Scientist: What is the starting design, and how does it sit on its target?

The target, a bacterial GTP pyrophosphokinase: MSNLERAIILATRAHAGQIDRSGQPYILHPLRVMLKMSSEEARIVAVLHDVLEDTDVTAHDLAAEGFSEEIVEAVQAMSRQEDEDYEDFVLRAKQNSLARTVKMADIEDNMDPSRNVEPSEKDMERLSKYGKALDELMTETENAR

The starting antibody Fv: VH: QVQLVQSGAEVKKPGSSVKVSCKASGGSFSRQPISWVRQAPGQGLEWMGWILIQNGLTNYAQKFQGRVIITADESSNTAYMELNSLKSEDTAVYYCAKDDLEYDEEKGKMIPRGLSIWGQGTMVTVSS VL: DIVLTQTPLSLPVSLGDQASISCRSSQSLGENQAEFSFHWYLQKPGQSPKLLIYKVSERFSGVPDRFSGSGSGTDFTLKISRVEAEDLGVYFCSQTTPTQKFTFGAGTKLELK

Colleague: It sits over the target's Ala16 to Pro25 loop, with CDR-H3 reaching toward Asp54, Arg80 and Lys122. Numbering is sequential along each chain; antibody residues carry VH or VL, and the rest are the target's. Every structure and every gain, loss or tie here is calculated, not measured. Each design is compared with the reference, the best so far.

Scientist: VL Gln100, in CDR-L3, rests against Gly17. What does p.Gln100Asn do?

Colleague: It is predicted to be beneficial and becomes the reference. The shorter amide hydrogen-bonds to the Gly17 backbone, which probably outweighs a lost contact between VH Leu101 and Ile19.

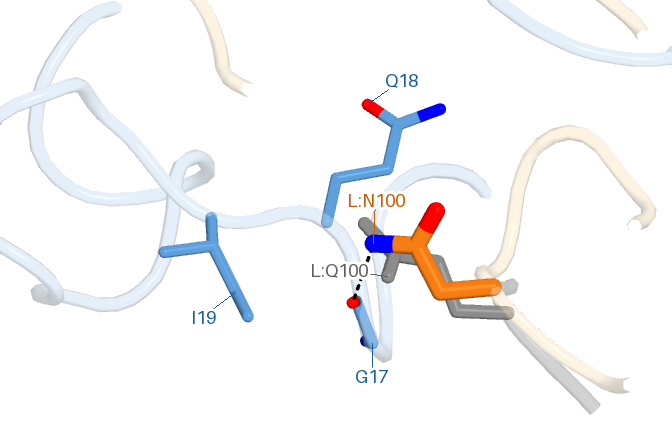
VL p.Gln100Asn beside Gly17, Gln18 and Ile19, with the old side chain gray, the new one orange and target residues blue. The close-ups each come from a single predicted structure, whose polar contacts are dashed; only those that persist from model to model count as bonds in the text.

Scientist: VH Leu57, in CDR-H2, lies against Pro25. How about p.Leu57Phe?

Colleague: The predicted effect is neutral, so leucine stays. The ring also reaches Gly17 and Ile19, but the salt bridge from VH Glu106 to Arg80 disappears, perhaps offsetting that.

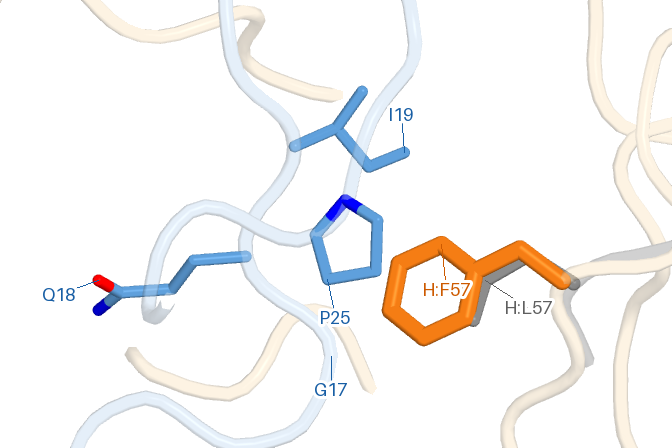
VH p.Leu57Phe with Gly17, Gln18, Ile19 and Pro25.

Scientist: VL Thr99, in CDR-L3, touches Ala16. And p.Thr99Leu?

Colleague: Predicted binding is weaker, and the swap is dropped. Leucine only grazes Ala16 and Gly17, and VL Pro98 loses its backbone hydrogen bond to Gln18. A larger, nonpolar side chain seems to fit poorly here.

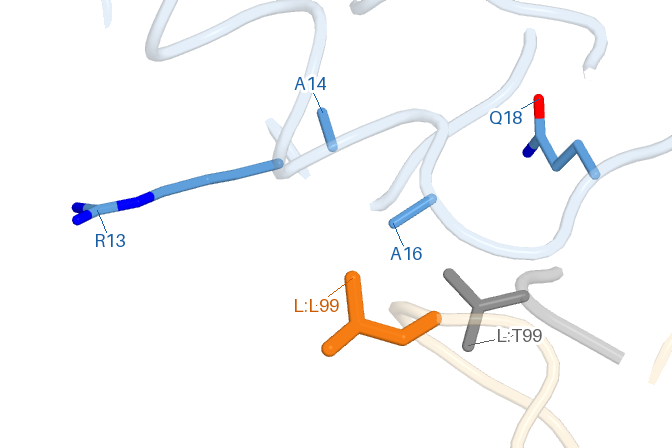
VL p.Thr99Leu with Arg13, Ala14, Ala16 and Gln18.

Scientist: What about VH p.Leu57Arg with VH p.Tyr103Trp? The leucine meets Pro25, and the CDR-H3 tyrosine leans on Arg21.

Colleague: Predicted affinity falls sharply, so neither is kept. The complex cannot be modelled reliably, leaving no contacts to interpret and no way to single out either swap.

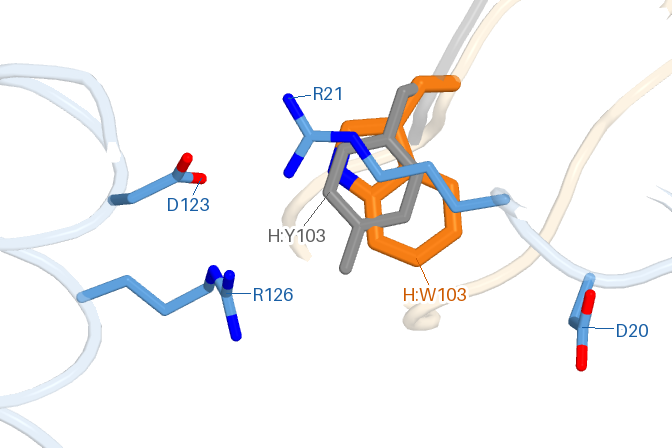
VH p.Tyr103Trp with Asp20, Arg21, Asp123 and Arg126.

Scientist: In CDR-H3, VH Glu105 touches Lys122 near the like-charged Asp123, while VH Lys109 contacts Tyr26 and forms a salt bridge with Asp54. What comes of p.Glu105Tyr with p.Lys109Gln?

Colleague: Predicted binding is much stronger, making this the reference. The tyrosine nestles against Arg21, Lys122, Asp123 and Arg126, hydrogen-bonding to Arg21, Ser120 and Asp123. The glutamine bonds to Gln18 and Asp54. Relieved repulsion and broader contact plausibly help, though the swaps share the credit.

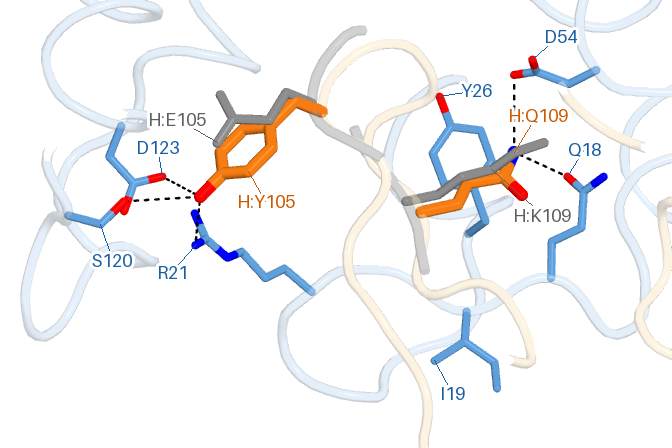
VH p.Glu105Tyr and p.Lys109Gln with Gln18, Ile19, Arg21, Tyr26, Asp54, Ser120 and Asp123.

Scientist: VL Asn100 bonds to the Gly17 backbone. How does p.Asn100His fare?

Colleague: It is predicted to be deleterious, so asparagine remains. Histidine merely brushes Gly17 and Ile19 without that bond. Like glutamine, it probably has the wrong reach or geometry.

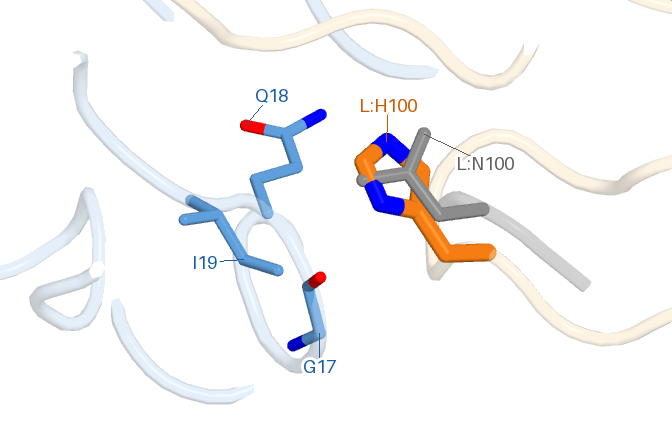
VL p.Asn100His with Gly17, Gln18 and Ile19.

Scientist: VH Gly108, in CDR-H3, skims Ile19, Asp20, Arg21 and Tyr26. What happens with p.Gly108Glu?

Colleague: Predicted affinity hardly moves, and glycine stays. Glutamate touches Asn110, forms a salt bridge with Arg126 and hydrogen-bonds to Tyr130. Those gains may be cancelled as VH Lys107 loses its backbone bond to Tyr26 and VL Thr99 leaves Ala16.

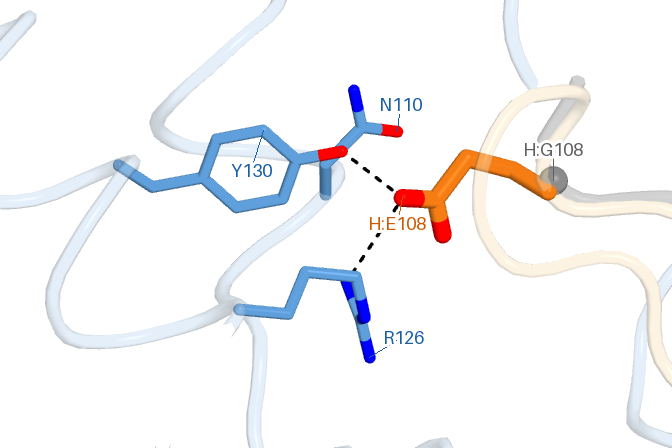
VH p.Gly108Glu with the target's Asn110, Arg126 and Tyr130.

Scientist: VH Pro33, in CDR-H1, has no consistent target contact. And p.Pro33Gln?

Colleague: That is predicted to be neutral and is not adopted. Glutamine scarcely reaches Ile19, so it probably adds little.

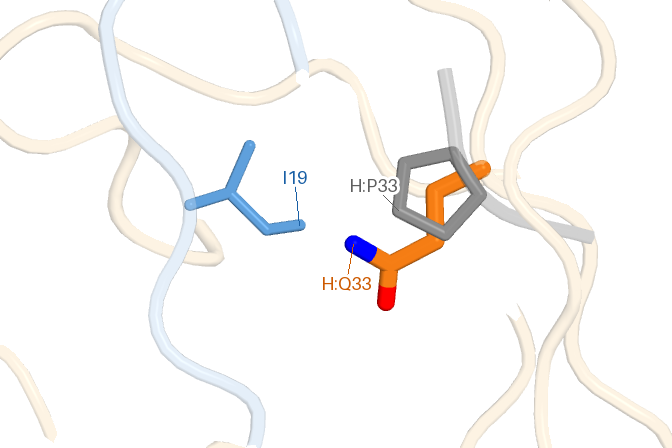
VH p.Pro33Gln with Ile19.

Scientist: VH Tyr103 leans on Arg21, and the VL Pro98 backbone bonds to Gln18. What of VH p.Tyr103Gln with VL p.Pro98Tyr?

Colleague: The pair is predicted to be strongly deleterious and is discarded. Both contacts survive, and the new tyrosine adds Thr55 and Asp56, but VH Tyr105 loses its Arg21 hydrogen bond and Arg126 contact. New salt bridges also appear, so the contacts don't readily explain so large a drop, and neither swap can be blamed alone.

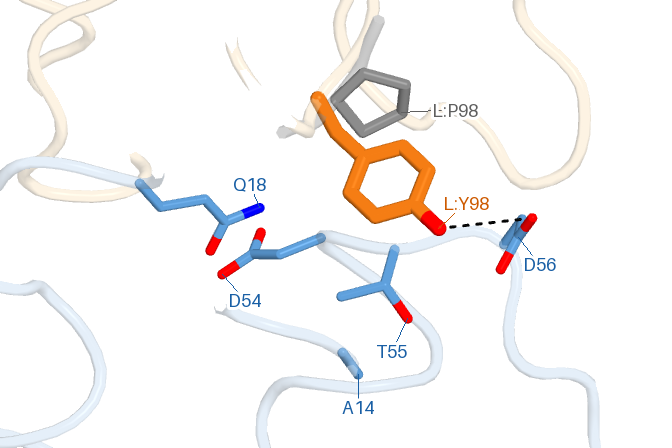
VL p.Pro98Tyr with Ala14, Gln18, Asp54, Thr55 and Asp56.

Scientist: Back at VL Thr99, against Ala16, what does p.Thr99Asn do?

Colleague: Predicted affinity rises, and this becomes the reference. Asparagine keeps the Ala16 contact and hydrogen-bonds to the backbones of Ala14 and Ala16. Its amide seems to satisfy backbone groups that threonine and leucine do not.

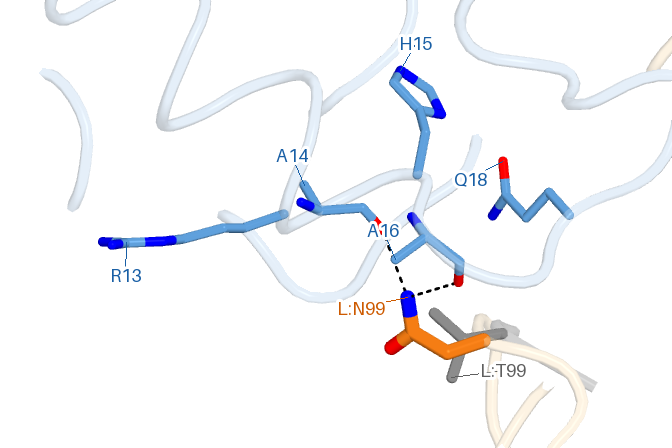
VL p.Thr99Asn with Arg13, Ala14, His15, Ala16 and Gln18.

Scientist: VH Gln109 bonds to Gln18 and Asp54 and touches Tyr26. How about p.Gln109Leu?

Colleague: Binding is predicted to be weaker, so glutamine is retained. Leucine touches the same residues but cannot hydrogen-bond through its side chain, probably leaving polar partners unsatisfied.

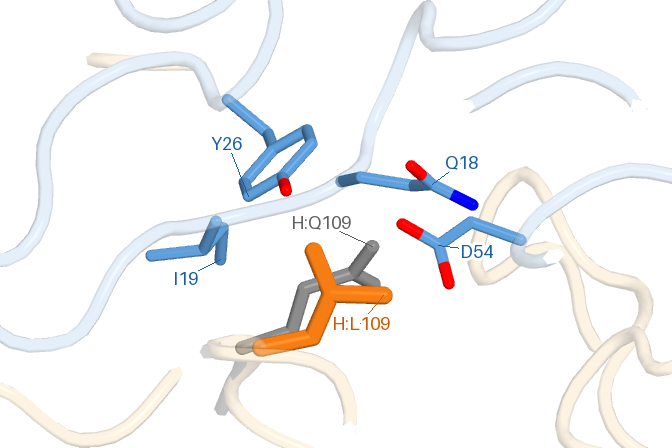
VH p.Gln109Leu with Gln18, Ile19, Tyr26 and Asp54.

Scientist: What about VH p.Tyr103Phe, where the tyrosine rests on Arg21?

Colleague: The prediction is essentially unchanged, and tyrosine stays. Phenylalanine still lies against Arg21, suggesting the hydroxyl is dispensable, although VH Tyr105 loses its bond to Ser120.

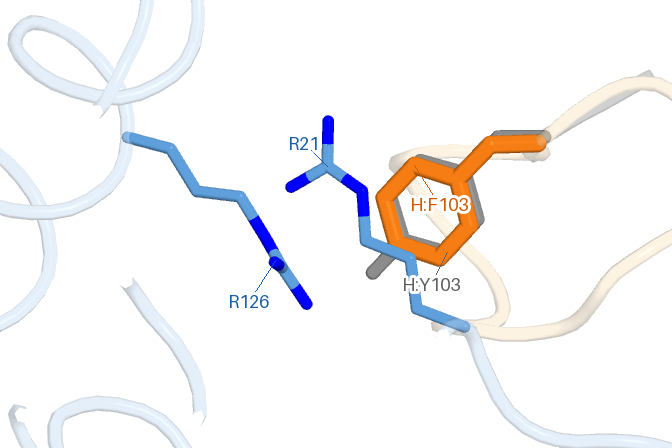
VH p.Tyr103Phe with Arg21 and Arg126.

Scientist: VH Asn55, in CDR-H2, bonds to the Gly23 backbone. And p.Asn55Glu?

Colleague: Predicted affinity falls, so the swap is set aside. Glutamate bonds to Gln24 instead, and VH Lys107 loses its backbone bond to Tyr26. The short, neutral amide probably suits the Gly23 backbone better.

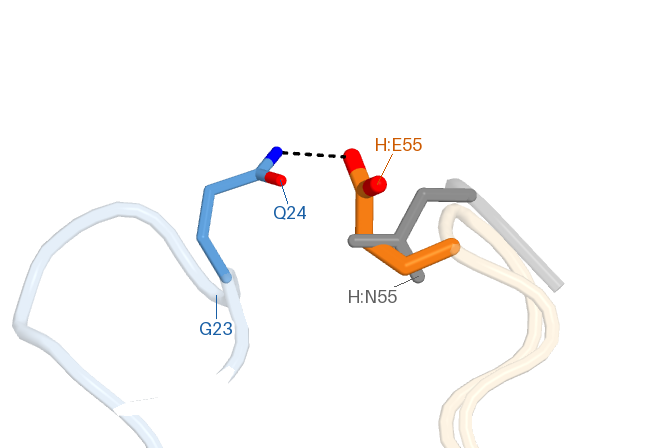
VH p.Asn55Glu with Gly23 and Gln24.

Scientist: VH Leu57 meets Pro25, and the backbone of VH Lys107, in CDR-H3, bonds to Tyr26. What about p.Leu57Phe with p.Lys107Ser?

Colleague: Together they are predicted to be neutral, and the reference stands. Serine keeps the backbone bond, which needs no lysine side chain. Phenylalanine adds Gly17 and Gln24, while VH Gln109 loses its bond to Asp54, possibly an even trade.

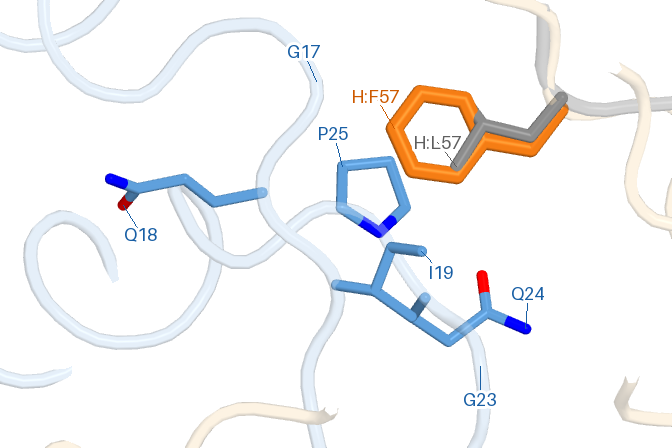
VH p.Leu57Phe with Gly17, Gln18, Ile19, Gly23, Gln24 and Pro25.

Scientist: VH Leu52, in CDR-H2, covers Ile19 and Gly23, and VL Glu31, in CDR-L1, sits near the like-charged Glu82. How do VH p.Leu52Pro and VL p.Glu31Asp fare together?

Colleague: Predicted binding is far weaker, and both are dropped. Proline hardly meets Ile19, VH Trp50 loses that residue, and VH Gln54 loses its bond to the Ser22 backbone. Aspartate remains near Glu82. Proline may distort CDR-H2, but the swaps are not separated.

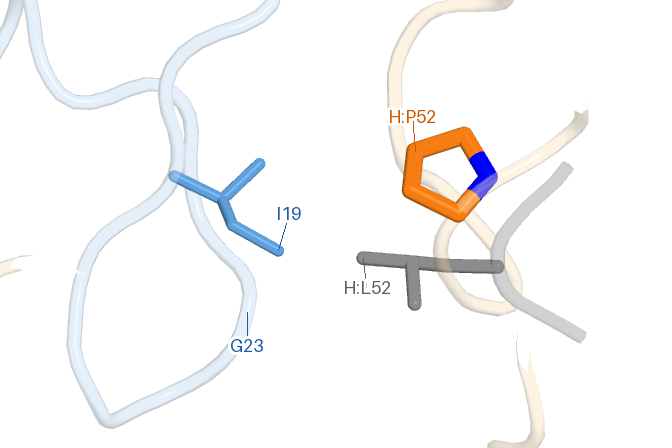
VH p.Leu52Pro with Ile19 and Gly23.

Scientist: Which design is best overall?

Colleague: The one combining VH p.Glu105Tyr and p.Lys109Gln with VL p.Thr99Asn and p.Gln100Asn. Its predicted binding is much stronger than the start's, with a confidently modelled interface.

Its sequences: VH: QVQLVQSGAEVKKPGSSVKVSCKASGGSFSRQPISWVRQAPGQGLEWMGWILIQNGLTNYAQKFQGRVIITADESSNTAYMELNSLKSEDTAVYYCAKDDLEYDYEKGQMIPRGLSIWGQGTMVTVSS VL: DIVLTQTPLSLPVSLGDQASISCRSSQSLGENQAEFSFHWYLQKPGQSPKLLIYKVSERFSGVPDRFSGSGSGTDFTLKISRVEAEDLGVYFCSQTTPNNKFTFGAGTKLELK

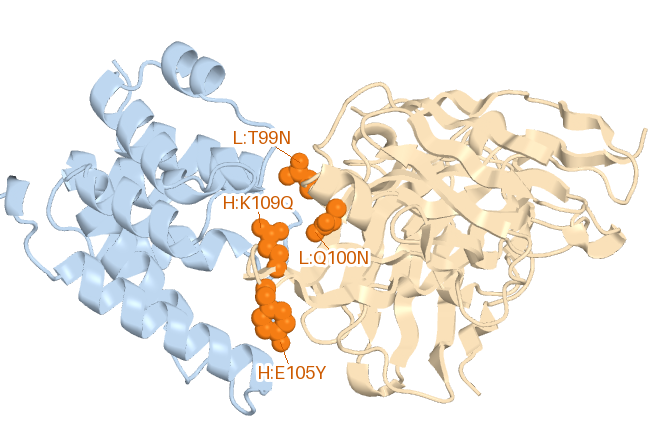
The whole final complex, with the target pale blue, the binder pale orange and side chains that differ from the start as orange spheres.

Scientist: So what does this target want from a binder?

Colleague: The predictions favor short, neutral amides facing its backbone: asparagine at VL 99 for Ala14 and Ala16, at VL 100 for Gly17, and at VH 55 for Gly23. In CDR-H3 they favor tyrosine at VH 105, between Arg21 and Asp123, together with glutamine at VH 109 for Gln18 and Asp54. Tyrosine or phenylalanine serves at VH 103 against Arg21, and leucine or phenylalanine at VH 57 against Pro25. VH Trp50, Leu52 and Met110 provide nonpolar cover for Ile19.

They disfavor leucine at VL 99 or VH 109, histidine at VL 100 and glutamate at VH 55. Proline at VH 52 is suspect, though it appears only in a pair. Extra contacts alone bring no predicted gain at VH 57 or 108, where existing ones are lost in exchange.